Researcher: The target is a DUF1273 domain-containing protein from Alistipes, possibly a single domain of it: MISSLHTSVAFTGHRTYGGQAAEALCAVVRRLHARGCRTFLCGMAVGFDLAAAEAVVACRQELPDIALVAVIPFEGQERGFSAADRERYARVRAAADSEVVLLPAYRPGCYALRNDYLVDRASVVVAWYDGSPGGTRYTVRRALRRGREVVGLCPRSPLPASAPTLF

The starting minibinder is: EEEEEEYDDEDVLDMVSSDVTGSELGKEFKELIKSKGFEYLKEAARKFLRGEISEEEFLEIIRKLAQ

Folding the sequences together gives this model.
């Protein structure tokens, strides 16, 4: 088993993320690797999730012992994506070192099931979170309740005490 | 071993918001919360997440509450 809680990182962030944290994503992957993290879990939604997964894949050239785990809430999630995002999704999914598909099809609550999976298996959650309601806030709140370290990359985040977004 | 965790109302709000983003249901859900708060919706939201009511049934409840 190459993954364990203390060496695993999850990503969460808004679907509206537009690429603002590209350098910070690379930096955080390197920094967490230096601390011993090796497994990076991504929920595969449009926006921040795909950008984070792409950053992990790119970082593998420099850090060949890290792994991307694609955590997919249900088969066919990408049907509603734009053509460009479906192509990104397909490339990332094919590049992932492993994948988990939680459900065979959509049902209410499937995104929370995926978010629970991420928080349950990561000691660090890297977030692009601006304070607005939705799946990202759910995941950040749960991470804090479960004692996970939360690293916020969004400058406008209403910061939990453990998030270093003020820097 | 671990008892089934019950989601608090803020979690339920965020879970529903995530599920309905970009839909007509999502727009009306957001508007009703702004005007009347989540308190009137929380039982229906939990039923929706459990699959006990459909998207159409949930939308109908929201529209009744919005008046």
């Amino acid at each position: 088993m190459i993954s364990s809680l203390h060496t695993s990182v999850a990503f969460t962030g808004h679907r509206t993320y537009g690429g603002q944290a590209a350098e910070a994503l690379c930096a955080v992957v390197r920094r967490l690797h230096a601390r011993g993290c090796r497994t990076f879990l991504c929920g595969m939604a449009v926006g921040f999730d795909l950008a984070a997964a792409e950053a992990v894949v790119a970082c593998r050239q420099e850090l060949p012992d890290i792994a991307l785990v694609a955590v997919i809430p249900f088969e066919g999630q990408e049907r509603g994506f734009s053509a460009a995002d479906r192509e990104r999704y397909a490339r990332v999914r094919a590049a992932a070192d492993s994948e988990v598909v939680l459900l065979p099809a959509y049902r209410p609550g499937c995104y929370a099931l995926r978010n629970d999976y991420l928080v349950d298996r990561a000691s660090v959650v890297v977030a692009w979170y601006d304070g607005s309601p939705g799946g990202t806030r759910y995941t950040v709140r749960r991470a804090l309740r479960r004692g996970r370290e939360v690293v916020g990359l969004c400058p406008r985040s209403p910061l939990p005490a453990s998030a270093p977004t003020l820097f | 071993e671990e008892e089934e965790e019950e989601y608090d109302d803020e979690d339920v709000l965020d879970m529903v918001s995530s599920d309905v983003t970009g839909s007509e249901l999502g727009k009306e859900f957001k508007e009703l919360i702004k005007s009347k708060g989540f308190e009137y919706l929380k039982e229906a939201a939990r039923k929706f997440l459990r699959g006990e009511i459909s998207e159409e049934e949930f939308l109908e409840i929201i529209r009744k509450l919005a008046q």

Modeller: All structures and effects here come from computation, not from experiment.

Researcher: What happens with binder substitutions D to Y at position 8, E to W at 10, D to A at 14 and F to V at 48?

Modeller: The mutant comes out far behind in the prediction, with no reliable pose. Binder D8, E10 and D14 originally form salt bridges with target R137 or R141, and F48 rests on target P108. Losing those negative charges probably hurts, and the starting design remains the current lead.

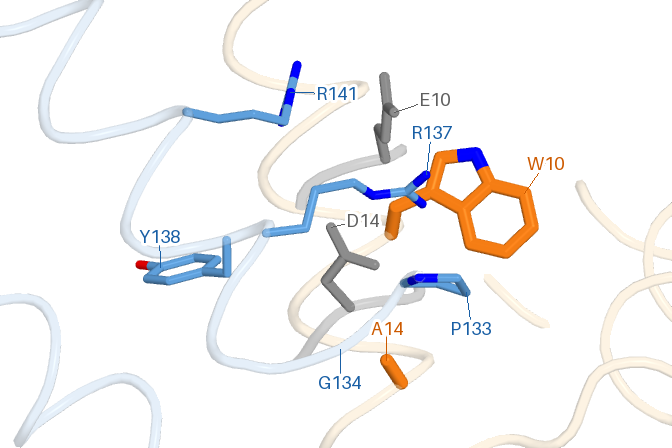
Binder D to A at 14 and E to W at 10, overlaid near target R137 and R141, with old side chains gray, new ones orange and target residues blue. The close-ups each come from a single predicted structure, whose polar contacts are dashed; the text follows the consensus of the predictions, so the two can differ.

Researcher: And D to M at position 8 with D to N at 11?

Modeller: The predicted effect is strongly negative, and the binder's placement becomes uncertain. Both aspartates pair with target R141, and D11 also with R145. Asparagine keeps roughly the same shape, which suggests that charge matters here.

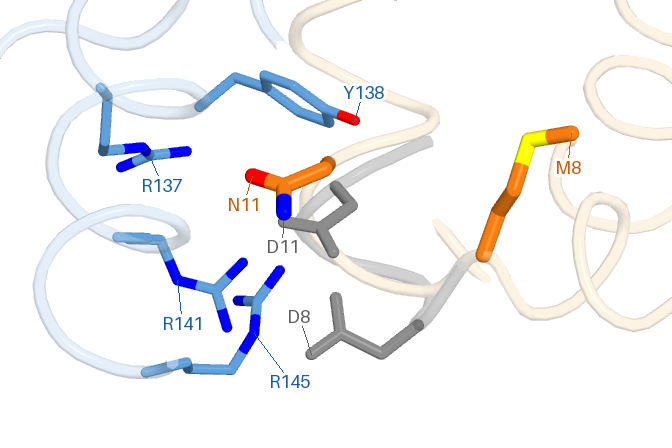
D to N at 11 and D to M at 8, overlaid near target R141 and R145.

Researcher: What about S to T at position 17 and L to K at 49?

Modeller: That comes out well behind. Binder T17 sits closer against target G134, while K49 only grazes P108. Binder D19 loses its hydrogen bond to target Y106, and E10 its packing on R137, but these changes hardly explain so large a drop.

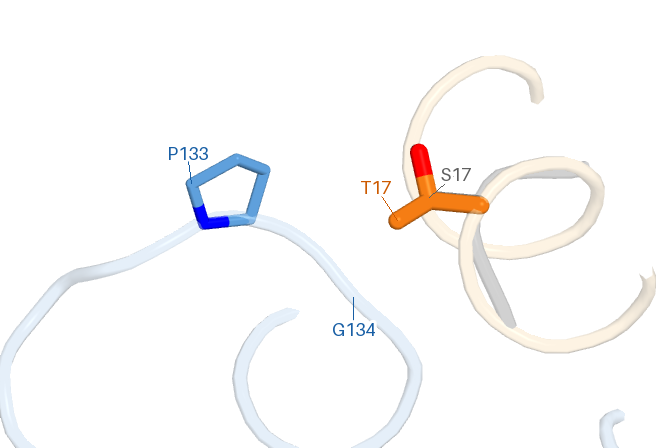
S to T at 17, beside target P133 and G134.

Researcher: Take D to H at position 14, M to Y at 15, S to Y at 18 and D to M at 19.

Modeller: The predicted effect is very negative, leaving no dependable pose. In the current lead's first helix, D14 bonds to target R137 and the G134 backbone, M15 lies against A112 and Y138, and D19 bonds to Y106 and the G109 backbone. Larger side chains may not fit this close-set surface.

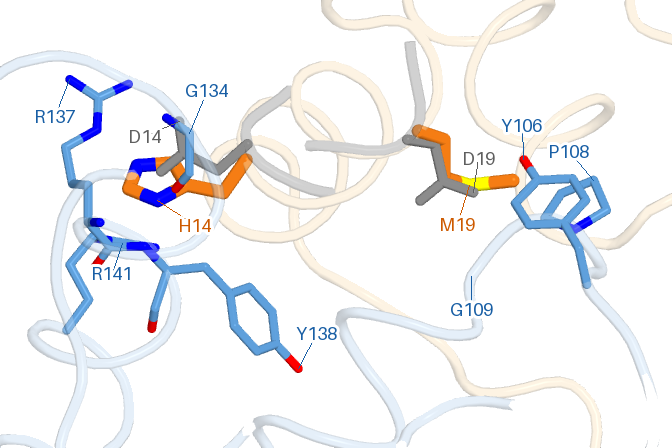
D to H at 14 and D to M at 19, overlaid near target Y106, G109 and R137.

Researcher: How about E to Q at position 1, E to F at 2, Y to K at 7 and G to K at 51?

Modeller: This comes out ahead in the prediction and becomes the current lead. Binder Y7 hydrogen-bonded to target D116; K7 makes a salt bridge there and bonds to Y138, despite the like charge of R142 nearby. In another loop, K51 adds packing on target R107 and P108, and the binder's L49 backbone bonds to R107. Q1 and F2 make no lasting contact. Either lysine could contribute, but no substitution is isolated.

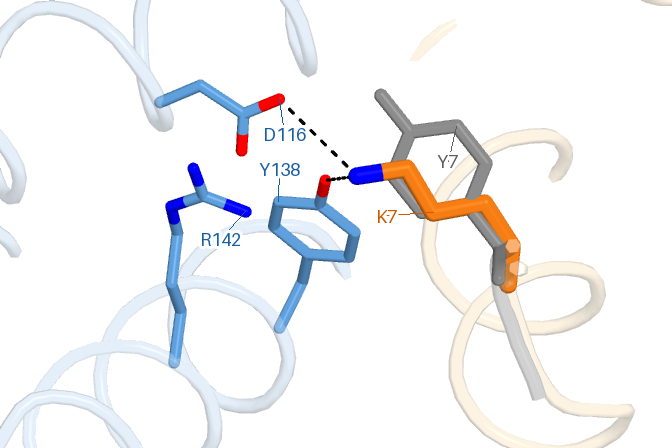
Y to K at 7, with target D116, Y138 and R142.

Researcher: From there, Q to E at position 1, T to L at 21, A to K at 44 and L to F at 49?

Modeller: It falls far behind in the prediction. Binder L21 gains packing on target R15, while E1 and K44 stay clear. F49 lies on target G109, giving up L49's contacts with R107 and P108, and binder K51 leaves P108. The ring may disturb the fit against this target loop.

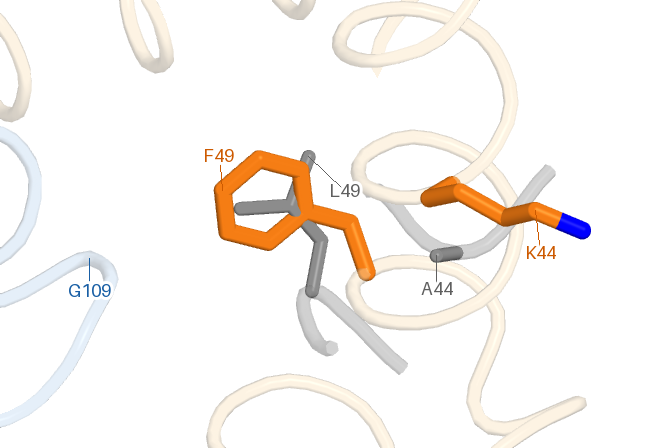
L to F at 49 and A to K at 44, with target G109 and the old binder overlaid.

Researcher: Consider D to Y at position 11, D to Y at 14, S to N at 18 and D to L at 19.

Modeller: A large negative effect is predicted, with no settled pose. The binder gives up the aspartates that pair with target R137, R141 and R145 and bond to the G109 backbone. It also loses S18, which bonds to the target's G135 backbone. Tyrosine and leucine cannot supply those salt bridges.

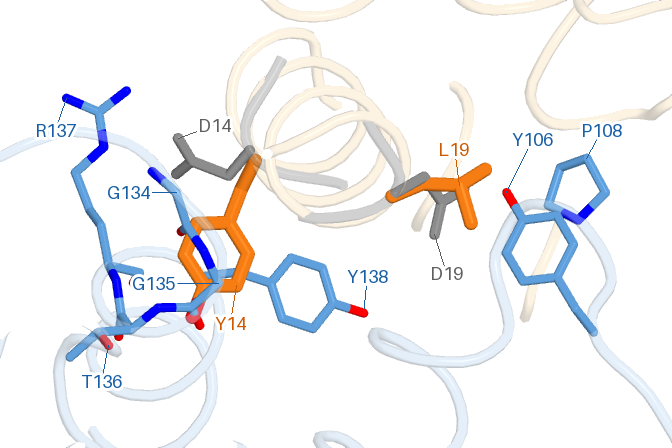
D to Y at 14 and D to L at 19, overlaid near target P108, G134 and R137.

Researcher: What of K to E at position 7 and E to W at 10?

Modeller: The mutant ends up far behind, and its predicted position is unreliable. Replacing binder K7 puts an acid where it would probably repel target D116, while W10 removes the charge facing R137 and R141.

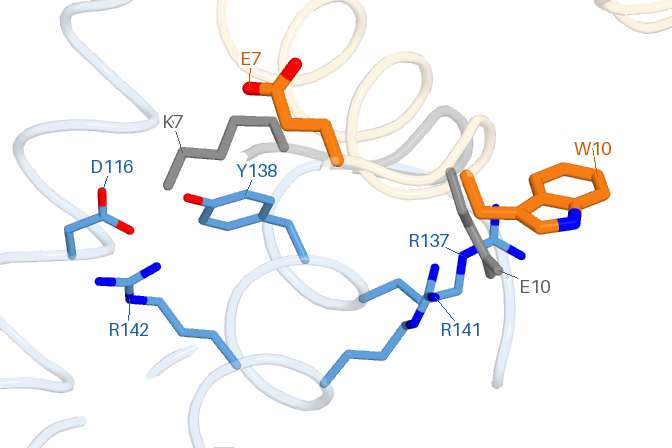
E to W at 10 and K to E at 7, with target D116, R137 and R141.

Researcher: And D to E at position 19 with T to Y at 21?

Modeller: The predicted effect is negative. Binder E19 keeps the bond to target G109 and reaches Y106 and Y111, and Y21 leans on R15. However, binder F48 leaves target P108 and L49 loses its bond to R107, which may outweigh the gains.

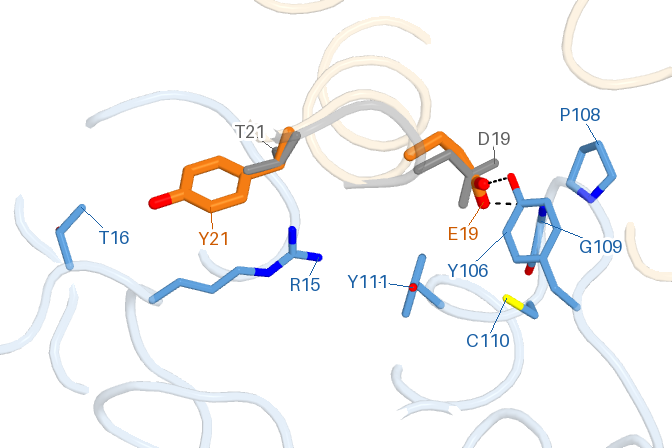
D to E at 19 and T to Y at 21, with target R15, Y106 and Y111.

Researcher: How do D to Q at position 8 and M to Q at 15 fare?

Modeller: They come out a long way behind. Binder Q8 drops the salt bridge to target R141. Q15 still touches target A112 and Y138, but a polar amide probably suits that patch less than methionine. Either change could be responsible.

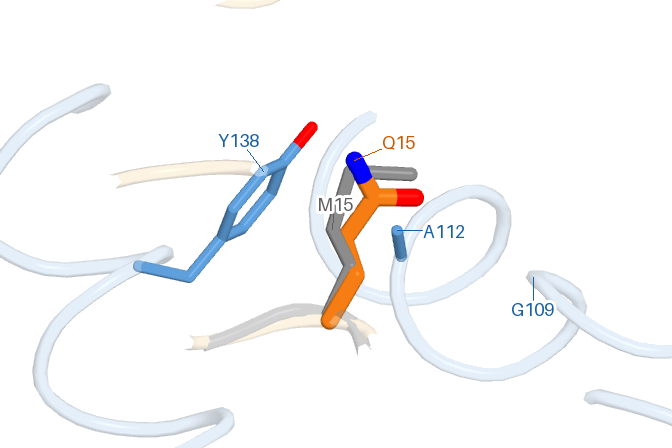
M to Q at 15, with target A112 and Y138.

Researcher: What about D to E at both positions 14 and 19?

Modeller: The predicted effect is sharply negative. Binder E14 keeps its salt bridge but no longer nestles against target G134, while E19 again reaches Y106 and Y111. Binder E10 loses target R137, and L49 its bond to R107. With charge unchanged, side-chain length seems to matter.

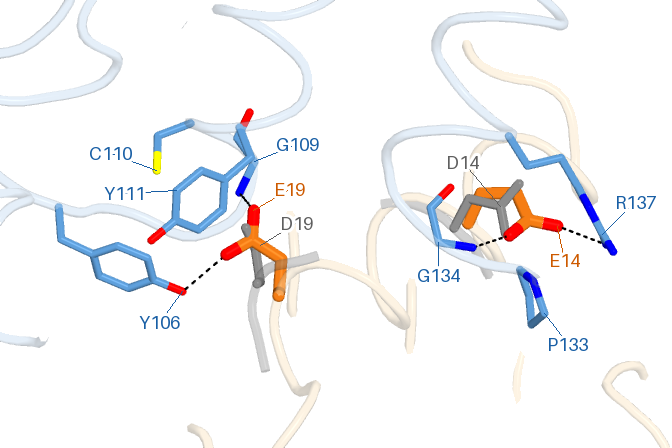
D to E at 14 and 19, with target Y106, G134 and R137.

Researcher: Take E to Q at position 10, S to A at 18, D to N at 19 and K to Y at 51.

Modeller: The prediction puts it far behind. Binder N19 and Y51 preserve the old contacts, but Q10 cannot form salt bridges with target R137 and R141, and A18 lacks the hydroxyl that bonded to G135. Binder L49's bond to R107 also goes. Packing alone apparently does not compensate.

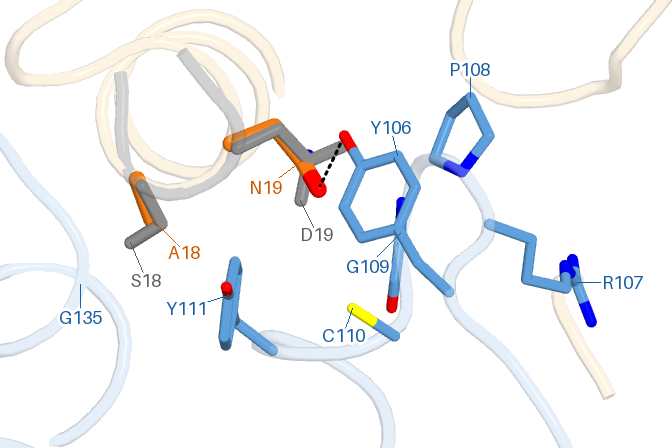
D to N at 19 and S to A at 18, with target Y106, Y111 and G135.

Researcher: And D to N at position 14, M to D at 15, L to I at 49 and K to R at 51?

Modeller: It comes out far behind, without a trustworthy pose. Binder N14 removes the charge facing target R137, and D15 puts one where methionine covered A112 and Y138. Both look costly, though the substitutions facing target R107 and P108 may contribute.

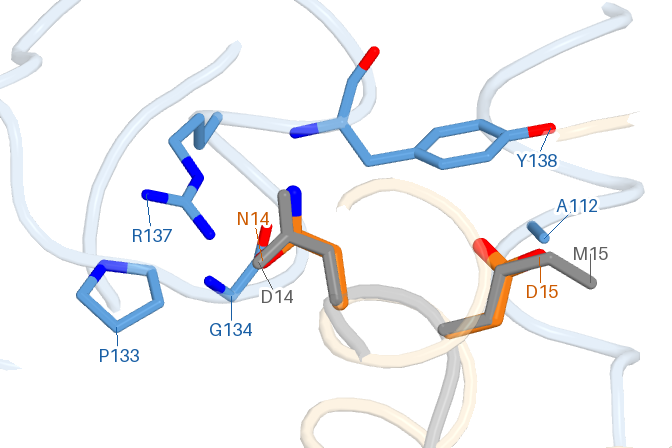
D to N at 14 and M to D at 15, overlaid near target A112, R137 and Y138.

Researcher: What happens with D to H at position 14 and F to V at 48?

Modeller: The predicted effect is heavily negative, and the docking is uncertain. Histidine probably cannot replace binder D14 against target R137, and valine may be too short to reach P108 as F48 does.

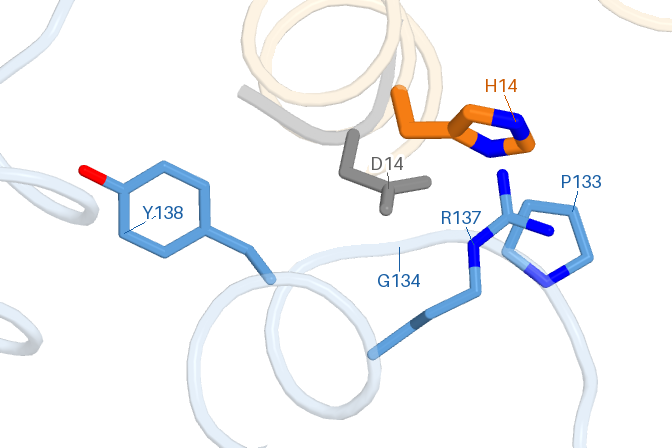
D to H at 14, overlaid near target G134, R137 and Y138.

Researcher: Consider E to M at position 3, E to Q at 5, D to E at 11 and F to L at 48.

Modeller: This lands well behind in the prediction. Binder Q5 loses the salt bridge to target R142, and E11 keeps R145 but loses R141. M3 makes no regular contact. L48 still meets target P108, but binder L49 and K51 lose their hold on R107, with K51's charge now close to that arginine's.

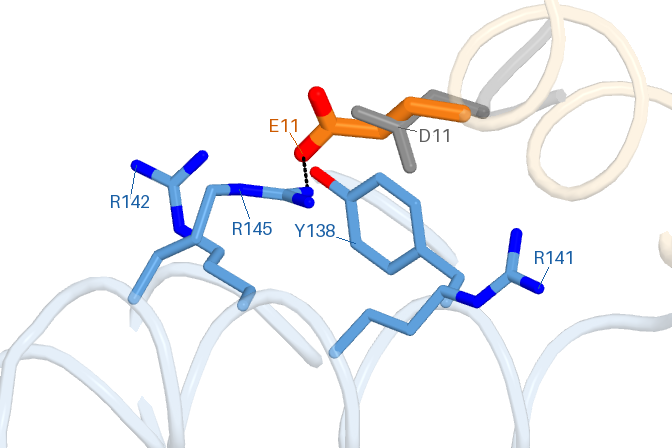
D to E at 11, with target Y138, R141 and R145.

Researcher: How about E to K at position 10, L to R at 13, D to Q at 14 and D to S at 19?

Modeller: The predicted effect is strongly negative, and no convincing pose emerges. Binder E10 and D14 paired with target R137, which L13 brushed, and D19 bonded to G109. Removing acids and adding positive charges there probably turns attraction into repulsion.

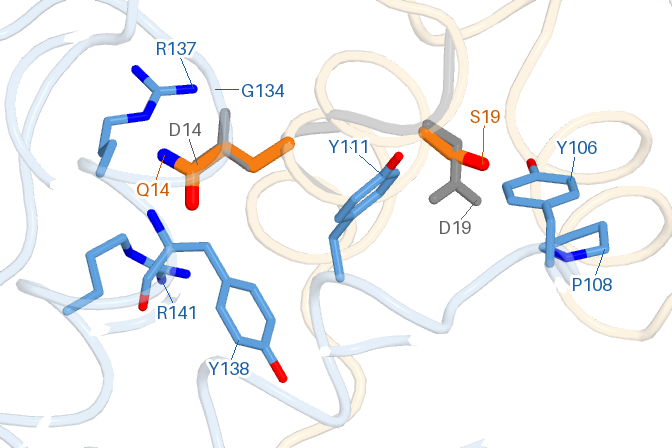
D to Q at 14 and D to S at 19, overlaid near target P108, G134 and R137.

Researcher: What of S to A at position 17 and T to D at 21?

Modeller: The mutant comes out ahead in the prediction and is now the current lead. Binder A17, like the serine, only skims target G134. Loop residue T21 scarcely reached target R15, whereas D21 lies against it and forms a salt bridge. L21 and Y21 offered only packing, so the charge plausibly helps, though neither substitution appears alone.

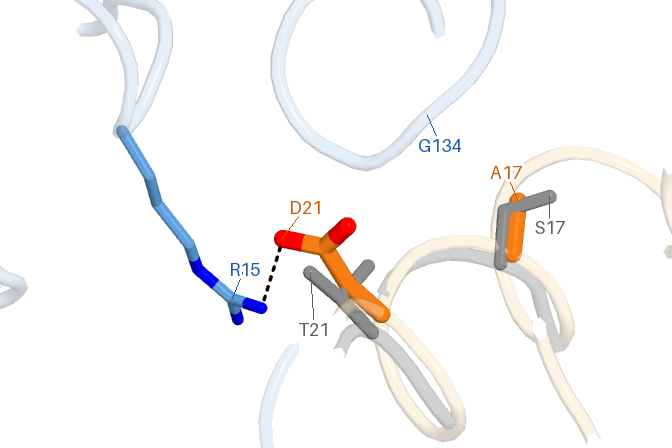
T to D at 21 and S to A at 17, with target R15 and G134.

Researcher: And D to E at position 11 with L to E at 13?

Modeller: It comes out far behind, and the modelled binder shifts. Binder E13 gains a salt bridge to target R137, and smaller contacts form around Y106, R107 and Y111. But E11 loses target R141 and Y138, and binder K7 loses D116 and Y138. The new contacts seem to come at the expense of established ones.

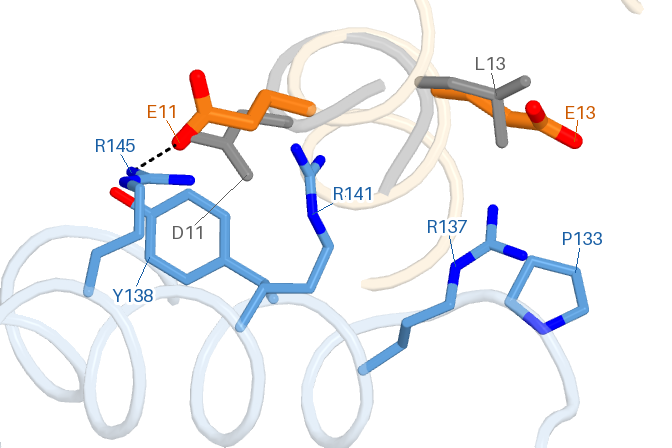
D to E at 11 and L to E at 13, with target R137, R141 and R145.

Researcher: Which design is best overall, and what does this target want?

Modeller: The current lead, carrying Q1, F2, K7, A17, D21 and K51, is ahead of the start and has a confidently predicted interface: QFEEEEKDDEDVLDMVASDVDGSELGKEFKELIKSKGFEYLKEAARKFLRKEISEEEFLEIIRKLAQ

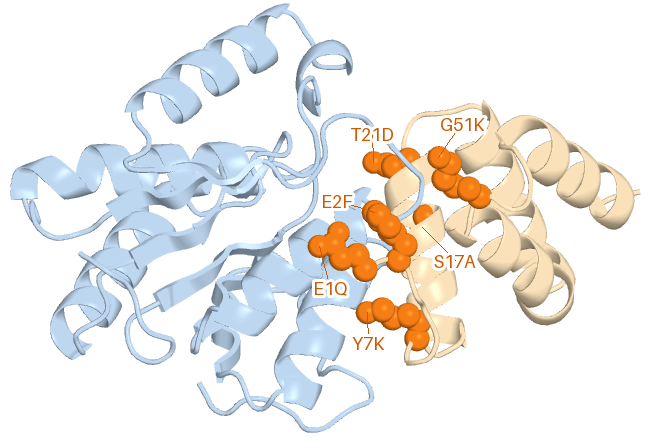
The final complex, with the target pale blue, the binder pale orange and changed side chains as orange spheres.

Modeller: The predictions favor acids at binder positions 8, 10, 11 and 14, facing target R137, R141 and R145, with short aspartates at 11, 14 and 19. They also favor D21 against target R15, a small polar residue at 18, and lysine at 7 opposite target D116. Nonpolar contact comes from binder M15 on target A112 and Y138, from F48, L49 and the K51 side chain around P108 and, in the final model, from F2 on L103 and L113.

Since substitutions come in groups, individual preferences remain inferences. The predictions argue against neutralizing or reversing the first helix's acids, lengthening its aspartates, crowding it with aromatic rings, or adding contacts that loosen the hold on target R107 and P108.